Researcher: The target is an antitoxin Xre/MbcA/ParS-like toxin-binding domain-containing protein from Burkholderia: MNACRCGACRSDCMIKRLPDDVWNRLVSLVQQMVDESGEPEGFDARKWLCTWLHEEVPSLGWKKPVAYLDTTDGEALVIATLKSLQSGAYR

The starting nanobody, numbered sequentially rather than by an antibody scheme, is: QLQLVESGGGLVQAGGSLRLSCTASGSSKNMGWFRQGPGKEREFVAVIVVDLNLKYYVDSVKGRFTISRDNAKNTLYLQMNSLKSEDTAVYYCAAALSYYDDFGYWGKGTRVTVSS

The predicted pose of the binder on its target:
């Protein structure tokens, strides 16, 4: 409760400020992506997502995905970006 | 710079199996296998998105080939079963340091020949 809910975030963790439903939707999406691969053992979706939300992404103008999560349109953009990881790896 | 070394290629009868290995000198976000058959362009075979363990295959190898990785050893594998003559190719290991980059690091390749 007093720590960042991902357990790996630095002192400026924005994830503590996300509504629970936004956080849970993103965690569920990432977990579903990994479950569909057929090999989810040992994967921690919350830990991975906490790291990824704070990394700069080229298609987001080199901004961090966490900066987009305060609006419905921004969340939709983050979701689309996550889904692109499934398809982009084989280009 | 990241270095990739393939091994495990050879001559095998149709219907047989081979396991390819690729040892990487460091970490990467995406790793994959590509192949180039005689007189053909290099084609995608399989990829793993390392941290997510997401795996994708070209349709012609689904159900026969399995990509996997040993994270502790930085080693990528391709288990090839039910091999066909059309699988004859030089197989290349490839890596990308970012989820978003094209594969920028390549091994020298290992030859697989499937005879009837």
């Amino acid at each position: 409760m007093n720590a960042c809910r991902c357990g790996a975030c630095r002192s400026d963790c924005m994830i503590k400020r996300l509504p629970d439903d936004v956080w849970n939707r993103l965690v569920s999406l990432v977990q579903q992506m990994v479950d569909e691969s057929g090999e989810p053992e040992g994967f921690d979706a919350r830990k991975w997502l906490c790291t990824w939300l704070h990394e700069e992404v080229p298609s987001l103008g080199w901004k961090k995905p966490v900066a987009y999560l305060d609006t419905t349109d921004g969340e939709a953009l983050v979701i689309a970006t996550l889904k692109s990881l499934q398809s982009g790896a084989y280009r | 710079q990241l270095q990739l070394v393939e091994s495990g290629g050879g001559l095998v009868q149709a219907g047989g199996s081979l396991r390819l290995s690729c040892t990487a000198s460091g970490s990467s976000k995406n790793m994959g296998w590509f192949r180039q058959g005689p007189g053909k362009e290099r084609e995608f075979v399989a990829v793993i998105v390392v941290d997510l363990n997401l795996k994708y295959y070209v349709d012609s190898v689904k159900g026969r080939f399995t990509i996997s990785r040993d994270n502790a050893k930085n080693t990528l594998y391709l288990q090839m079963n039910s091999l066909k003559s059309e699988d004859t190719a030089v197989y290349y290991c490839a890596a990308a340091l970012s989820y978003y980059d094209d594969f920028g690091y390549w091994g020298k390749g290992t030859r697989v020949t499937v005879s009837s």

What is the site like?

Modeller: Target helices supply the hydrophobic Met33, Val34, Trp48, Trp52 and Leu85, while loops add Phe43, Val57, Pro58, Tyr90 and the charged Glu39, Glu55 and Arg91. All structures and binding effects here are computed, not measured.

Researcher: Nanobody Leu52 rests against target Val34, Phe43 and Trp48. What does Leu52Thr do?

Modeller: The predicted effect is negative. No reliable pose emerges, but threonine is probably too small and polar for this hydrophobic patch.

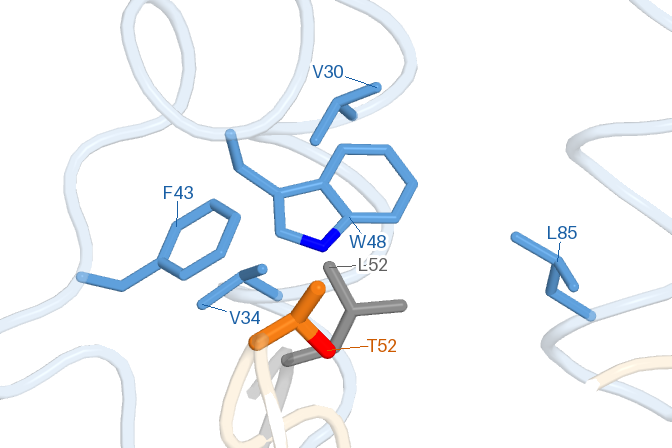
Leu52Thr near target Val34, Phe43 and Trp48, with the old side chain gray, the new orange and target residues blue. Each close-up shows one of several predicted models, with close polar atoms joined by dashes; the text counts only contacts that most of the models share.

Researcher: And Asn30Gln + Asp51Lys + Tyr100Trp? On the target, Asn30 grazes Ala89, Asp51 grazes Phe43 and Trp48, and Tyr100 hydrogen-bonds to Trp52 while contacting Val57, Pro58 and Leu85.

Modeller: This mutant has a negative predicted effect. Its placement is uncertain, and no single mutation can be blamed.

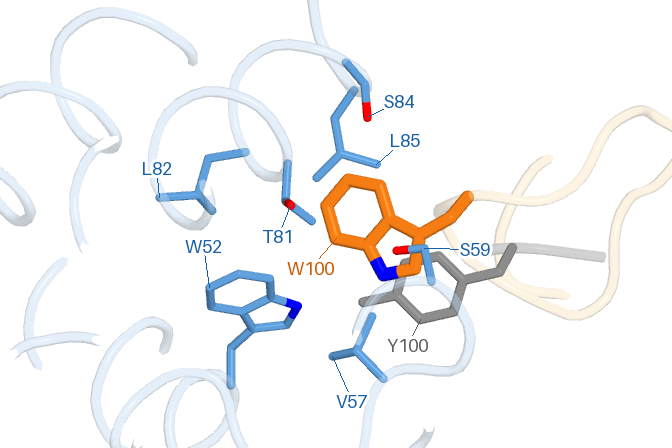
Tyr100Trp near target Trp52, Val57 and Leu85.

Researcher: Asn53 hydrogen-bonds to target Glu39, including its backbone. What about Asn53Gly?

Modeller: The predicted effect is strongly positive, so this becomes the parent sequence, the base for further mutations. Gly53 only brushes target Ser37, Gly38 and Glu39, but nanobody Leu52 gains a backbone-to-backbone hydrogen bond with Glu39, and nanobody Leu54 reaches target Leu85. Glycine's flexibility may let the loop settle closer.

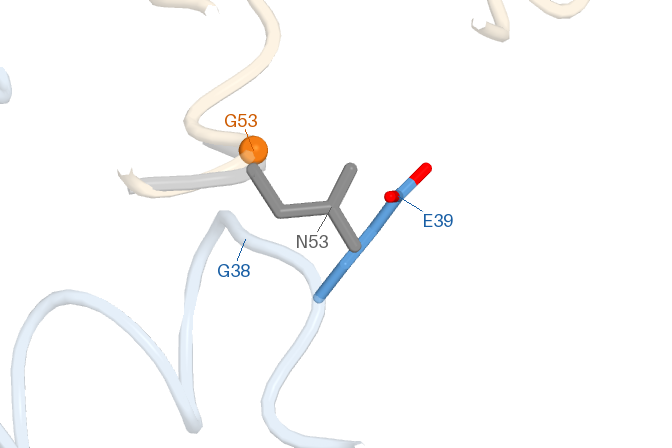
Asn53Gly beside target Gly38 and Glu39.

Researcher: How does Leu54Lys + Tyr99Phe + Phe103Leu fare? On the target, Leu54 touches Met33, Val34, Ser37 and Leu85, Tyr99 hydrogen-bonds to Trp48 and lies against it, Trp52 and Leu85, and Phe103 meets Tyr90.

Modeller: Together they have a strongly negative predicted effect. There is no dependable pose, though a charge among hydrophobic residues is one plausible cost.

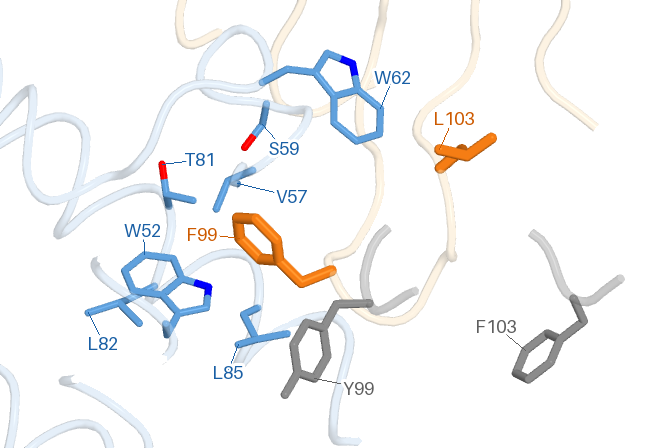
Tyr99Phe and Phe103Leu with target Trp52, Val57 and Leu85.

Researcher: Take Leu54Gln + Tyr100Leu + Phe103Ile. Leu54 and Phe103 have those same contacts, while Tyr100 bonds to target Trp52 and covers Val57 and Pro58.

Modeller: Again the predicted effect is strongly negative, with the pose unresolved. Added polarity at 54 or the loss of either ring could contribute.

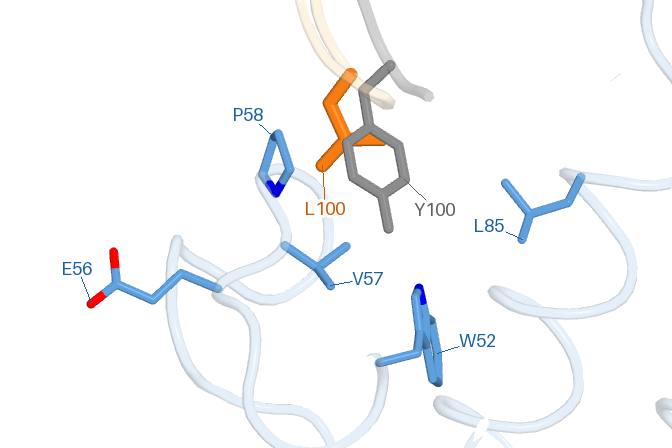
Tyr100Leu laid onto the parent's pose, near target Trp52, Val57 and Pro58.

Researcher: What of Asn30Arg + Asp51Leu + Phe103Tyr? Asn30 skims target Tyr90, Asp51 skims target Phe43 and Trp48, and Phe103 leans on Tyr90.

Modeller: With a positive predicted effect, this mutant becomes the parent sequence. Arg30 hydrogen-bonds to the backbone of target Arg91, Tyr103 lies against that arginine, and Leu51 lightly touches target Glu39, Phe43 and Trp48. Nanobody Lys29 also gains a salt bridge to target Glu55. A better hold on the target's C-terminus may help, but the contributions cannot be separated.

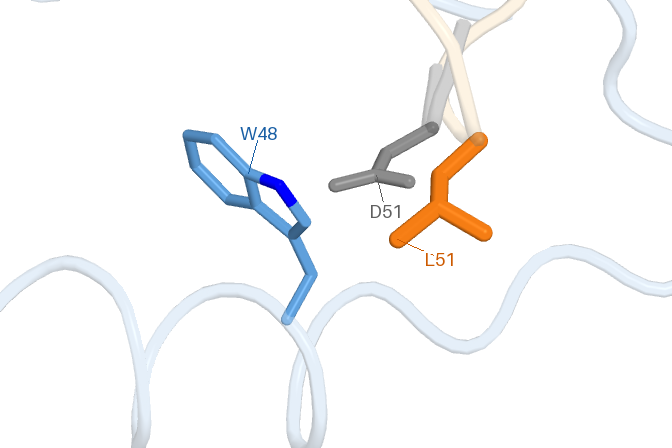
Asp51Leu beside target Trp48.

Researcher: Tyr99 still bonds to target Trp48 and nestles among Trp48, Trp52 and Leu85. What happens with Tyr99Lys?

Modeller: The predicted effect is strongly negative. No trustworthy pose results; a flexible, charged chain presumably suits this hydrophobic surface poorly.

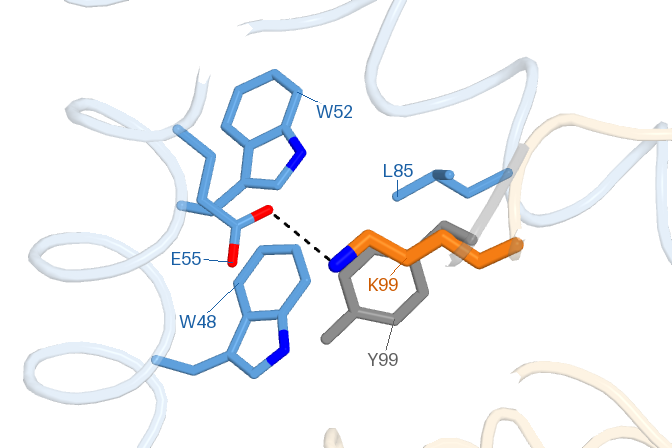
Tyr99Lys near target Trp48, Trp52, Glu55 and Leu85.

Researcher: And Tyr99Phe alone, starting from those same contacts?

Modeller: Its predicted effect is also strongly negative. Phe99 still touches all three target residues but loses the hydrogen bond to Trp48, and nanobody Leu54 loses target Leu85. Since only the hydroxyl is removed, that bond appears important.

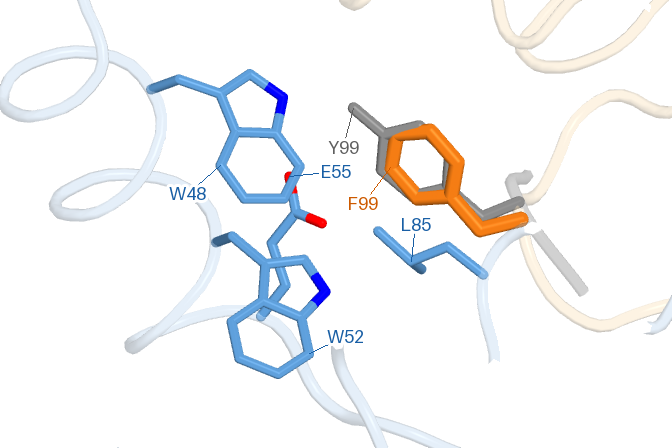
Tyr99Phe near target Trp48, Trp52 and Leu85.

Researcher: Consider Leu51Trp + Gly53Ser + Tyr56Arg. Leu51 and Gly53 make light contacts around target Glu39, while Tyr56 lies along target Gln86, Ser87 and Gly88, hydrogen-bonding to their backbone.

Modeller: The combination is strongly negative in predicted effect. Trp51 makes little contact, and Arg56 touches target Tyr90 but keeps only the Gln86 bond. Ser53 forms a backbone bond with Glu39 while nanobody Leu52 loses its own. Disturbed backbone bonding may be the cost.

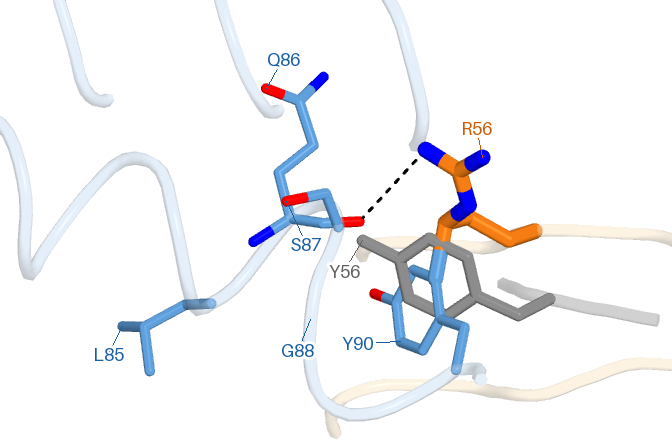
Tyr56Arg near target Gln86, Ser87, Gly88 and Tyr90.

Researcher: Lys29 forms that salt bridge with target Glu55. What does Lys29Asn give?

Modeller: A large negative predicted effect, and no reliable pose. Shorter, neutral asparagine cannot form the salt bridge, suggesting that the charge pair matters.

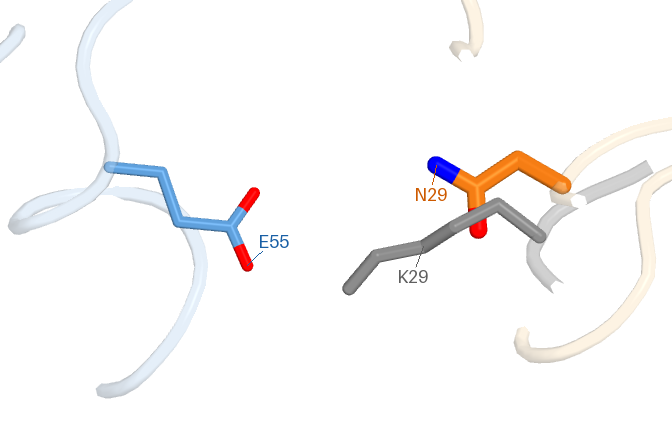
Lys29Asn beside target Glu55.

Researcher: How about Leu54Asn + Tyr56Met + Tyr100Phe? On the target, Leu54 touches Met33, Ser37 and Leu85, Tyr56 holds the backbone from Gln86 to Gly88, and Tyr100 bonds to Trp52 while contacting Val57, Pro58 and Tyr90.

Modeller: The predicted effect is strongly negative, and the placement unclear. Both tyrosine hydroxyls and a hydrophobic side chain disappear together, so any could be responsible.

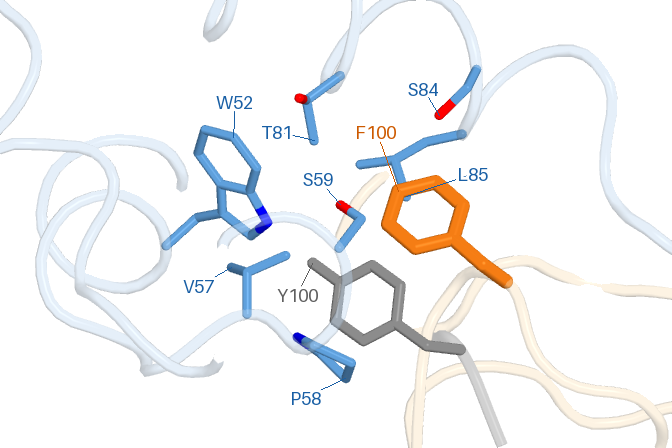
Tyr100Phe near target Trp52, Val57 and Pro58.

Researcher: And Tyr56Ile + Tyr99Phe + Tyr100Asp? These tyrosines bond to the target's Gln86 to Gly88 backbone, Trp48 and Trp52, respectively.

Modeller: Here too the predicted effect is strongly negative. The nanobody sits differently, with Ile56 on target Ser37 and Gln86, Phe99 on target Trp52 and Glu55, and Asp100 bonding to target Ser59 beside Val57 and Thr81. The tyrosines may jointly set its orientation.

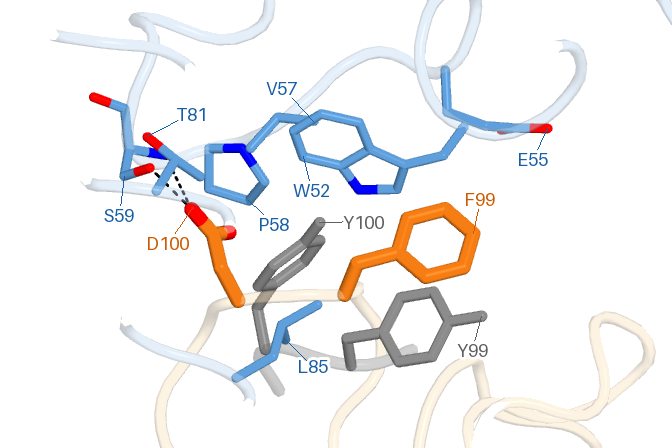
Tyr100Asp and Tyr99Phe near target Trp52, Glu55, Val57 and Ser59.

Researcher: Leu54 sits against target Met33, Ser37 and Leu85. What does Leu54Phe do?

Modeller: The predicted effect is positive, and Phe54 joins the parent sequence. It keeps those contacts and adds target Val34, Gly38 and Gln86, while nanobody Val47 reaches target Arg91. The larger ring probably fills the space more fully while staying nonpolar.

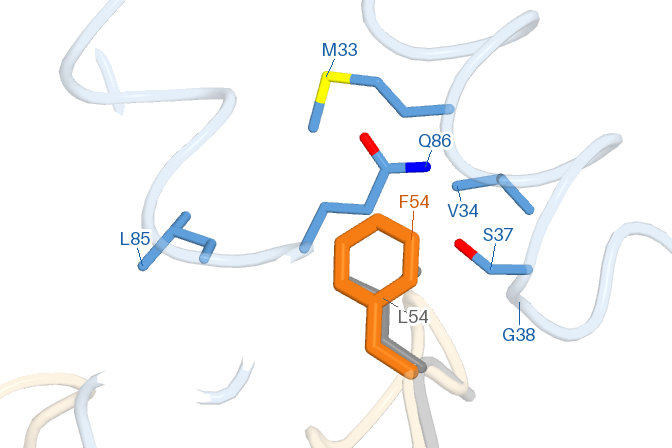
Leu54Phe among target Met33, Val34, Ser37, Gly38, Leu85 and Gln86.

Researcher: What about Tyr100Lys, given Tyr100's bond to target Trp52 and its contacts with Val57, Pro58 and Tyr90?

Modeller: That mutation has a negative predicted effect. Lys100 bonds to target Ser59 and still meets Tyr90, which apparently does not repay losing Trp52, Val57 and Pro58.

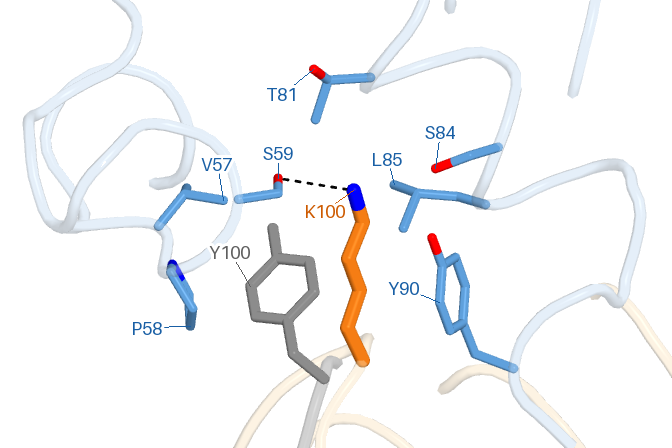
Tyr100Lys near target Val57, Pro58, Ser59 and Tyr90.

Researcher: Take Val49Asn + Lys55Arg + Tyr99His. On the target, Val49 grazes Leu85, Lys55 forms a salt bridge with Glu39, and Tyr99 engages Trp48, Trp52 and Leu85.

Modeller: Their predicted effect is strongly negative. Asn49 has no stable contact, while Arg55 keeps the salt bridge and adds a backbone bond to target Ser37. His99 retains only Leu85, so losing both tryptophans is a likely cause, though not an isolated one.

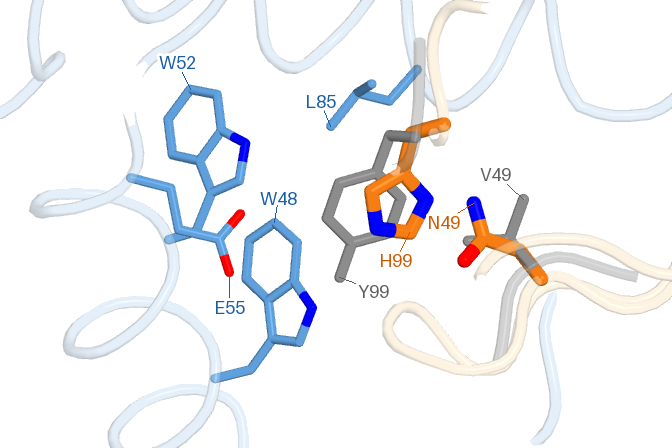
Tyr99His and Val49Asn with target Trp48, Trp52 and Leu85.

Researcher: And Gly53Leu + Phe54Gly + Tyr103Phe? Gly53 brushes target Ser37 to Glu39, Phe54 sits between target Met33 and Leu85, and Tyr103 rests on target Arg91, bonding to its backbone.

Modeller: A strongly negative effect is predicted, without a convincing pose. Reduced flexibility at 53, the missing ring at 54 and the lost hydroxyl at 103 are all possible causes.

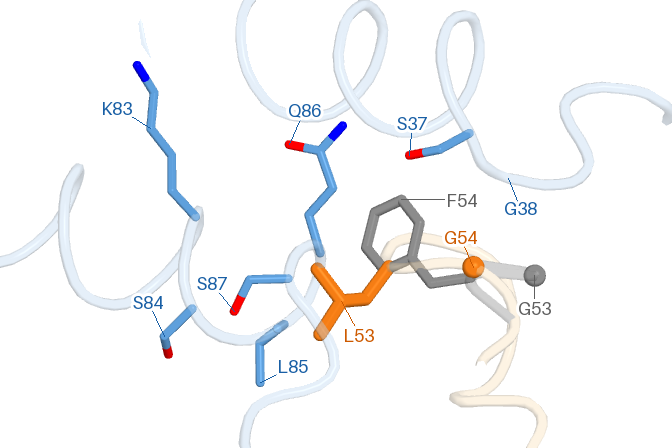
Phe54Gly and Gly53Leu laid onto the parent's pose, near target Ser37, Gly38, Leu85 and Gln86.

Researcher: What does Tyr99Val do, where tyrosine bonds to target Trp48 and also touches Trp52 and Leu85?

Modeller: The predicted effect is strongly negative. The pose is uncertain, but valine cannot supply the bond and is probably too short to span these residues.

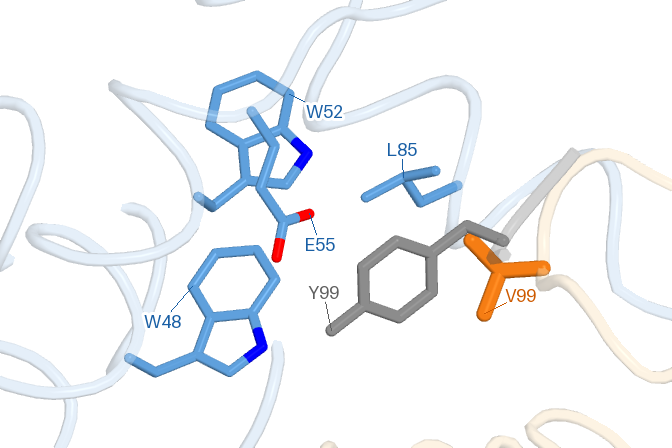
Tyr99Val near target Trp48, Trp52 and Leu85.

Researcher: And Tyr99Ile, from the same contacts?

Modeller: Its predicted effect is negative, though less severe. Ile99 touches only target Leu85, leaving both tryptophans. The contacts do not explain why it costs less than phenylalanine does in an earlier parent sequence.

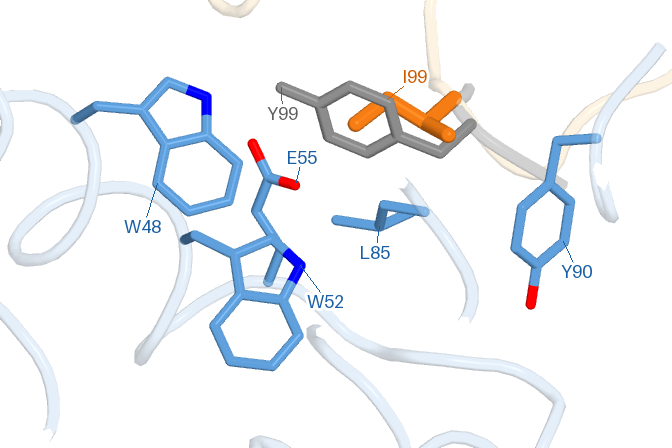
Tyr99Ile near target Trp48, Trp52, Leu85 and Tyr90.

Researcher: Which design ranks highest overall?

Modeller: The one carrying Asn30Arg + Asp51Leu + Asn53Gly + Leu54Phe + Phe103Tyr. Against the start, its predicted effect is strongly positive, and its interface is modelled with confidence. Its sequence is: QLQLVESGGGLVQAGGSLRLSCTASGSSKRMGWFRQGPGKEREFVAVIVVLLGFKYYVDSVKGRFTISRDNAKNTLYLQMNSLKSEDTAVYYCAAALSYYDDYGYWGKGTRVTVSS

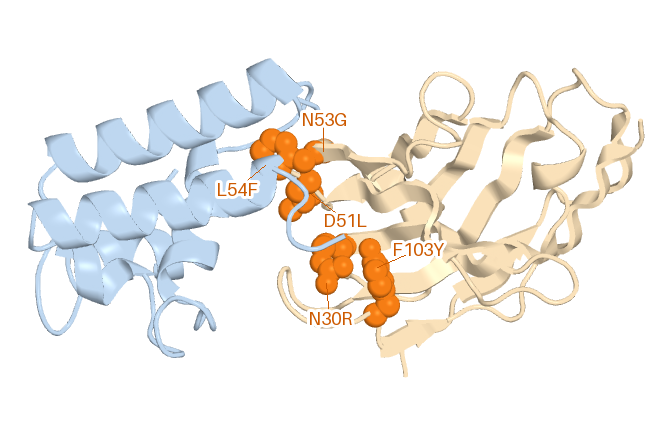
The whole complex, with the target pale blue, the nanobody pale orange and side chains differing from the start as orange spheres.

Researcher: What does this target want from a binder?

Modeller: The predictions favor a hydrophobic center secured by hydrogen bonds. Nanobody Tyr99 and Tyr100 offer rings for packing and hydroxyls for target Trp48 and Trp52. Leucine at 52 covers target Val34, Phe43 and Trp48, phenylalanine at 54 spans target Met33 and Leu85, and glycine between them seems to permit backbone pairing with target Glu39.

Around that center, they favor lysine at 29 opposite target Glu55, with a positive residue retained at 55 facing Glu39. Nanobody Arg30 and Tyr103 bond to the target's C-terminal backbone, and nanobody Tyr56 rests on target Arg91, although support for 30, 55, 56 and 103 comes only from contacts and combined mutations.

The predictions disfavor replacing Tyr99, even with phenylalanine, and putting lysine at 100, threonine at 52 or asparagine at 29. Combined mutants also caution against polar or tiny residues at 54.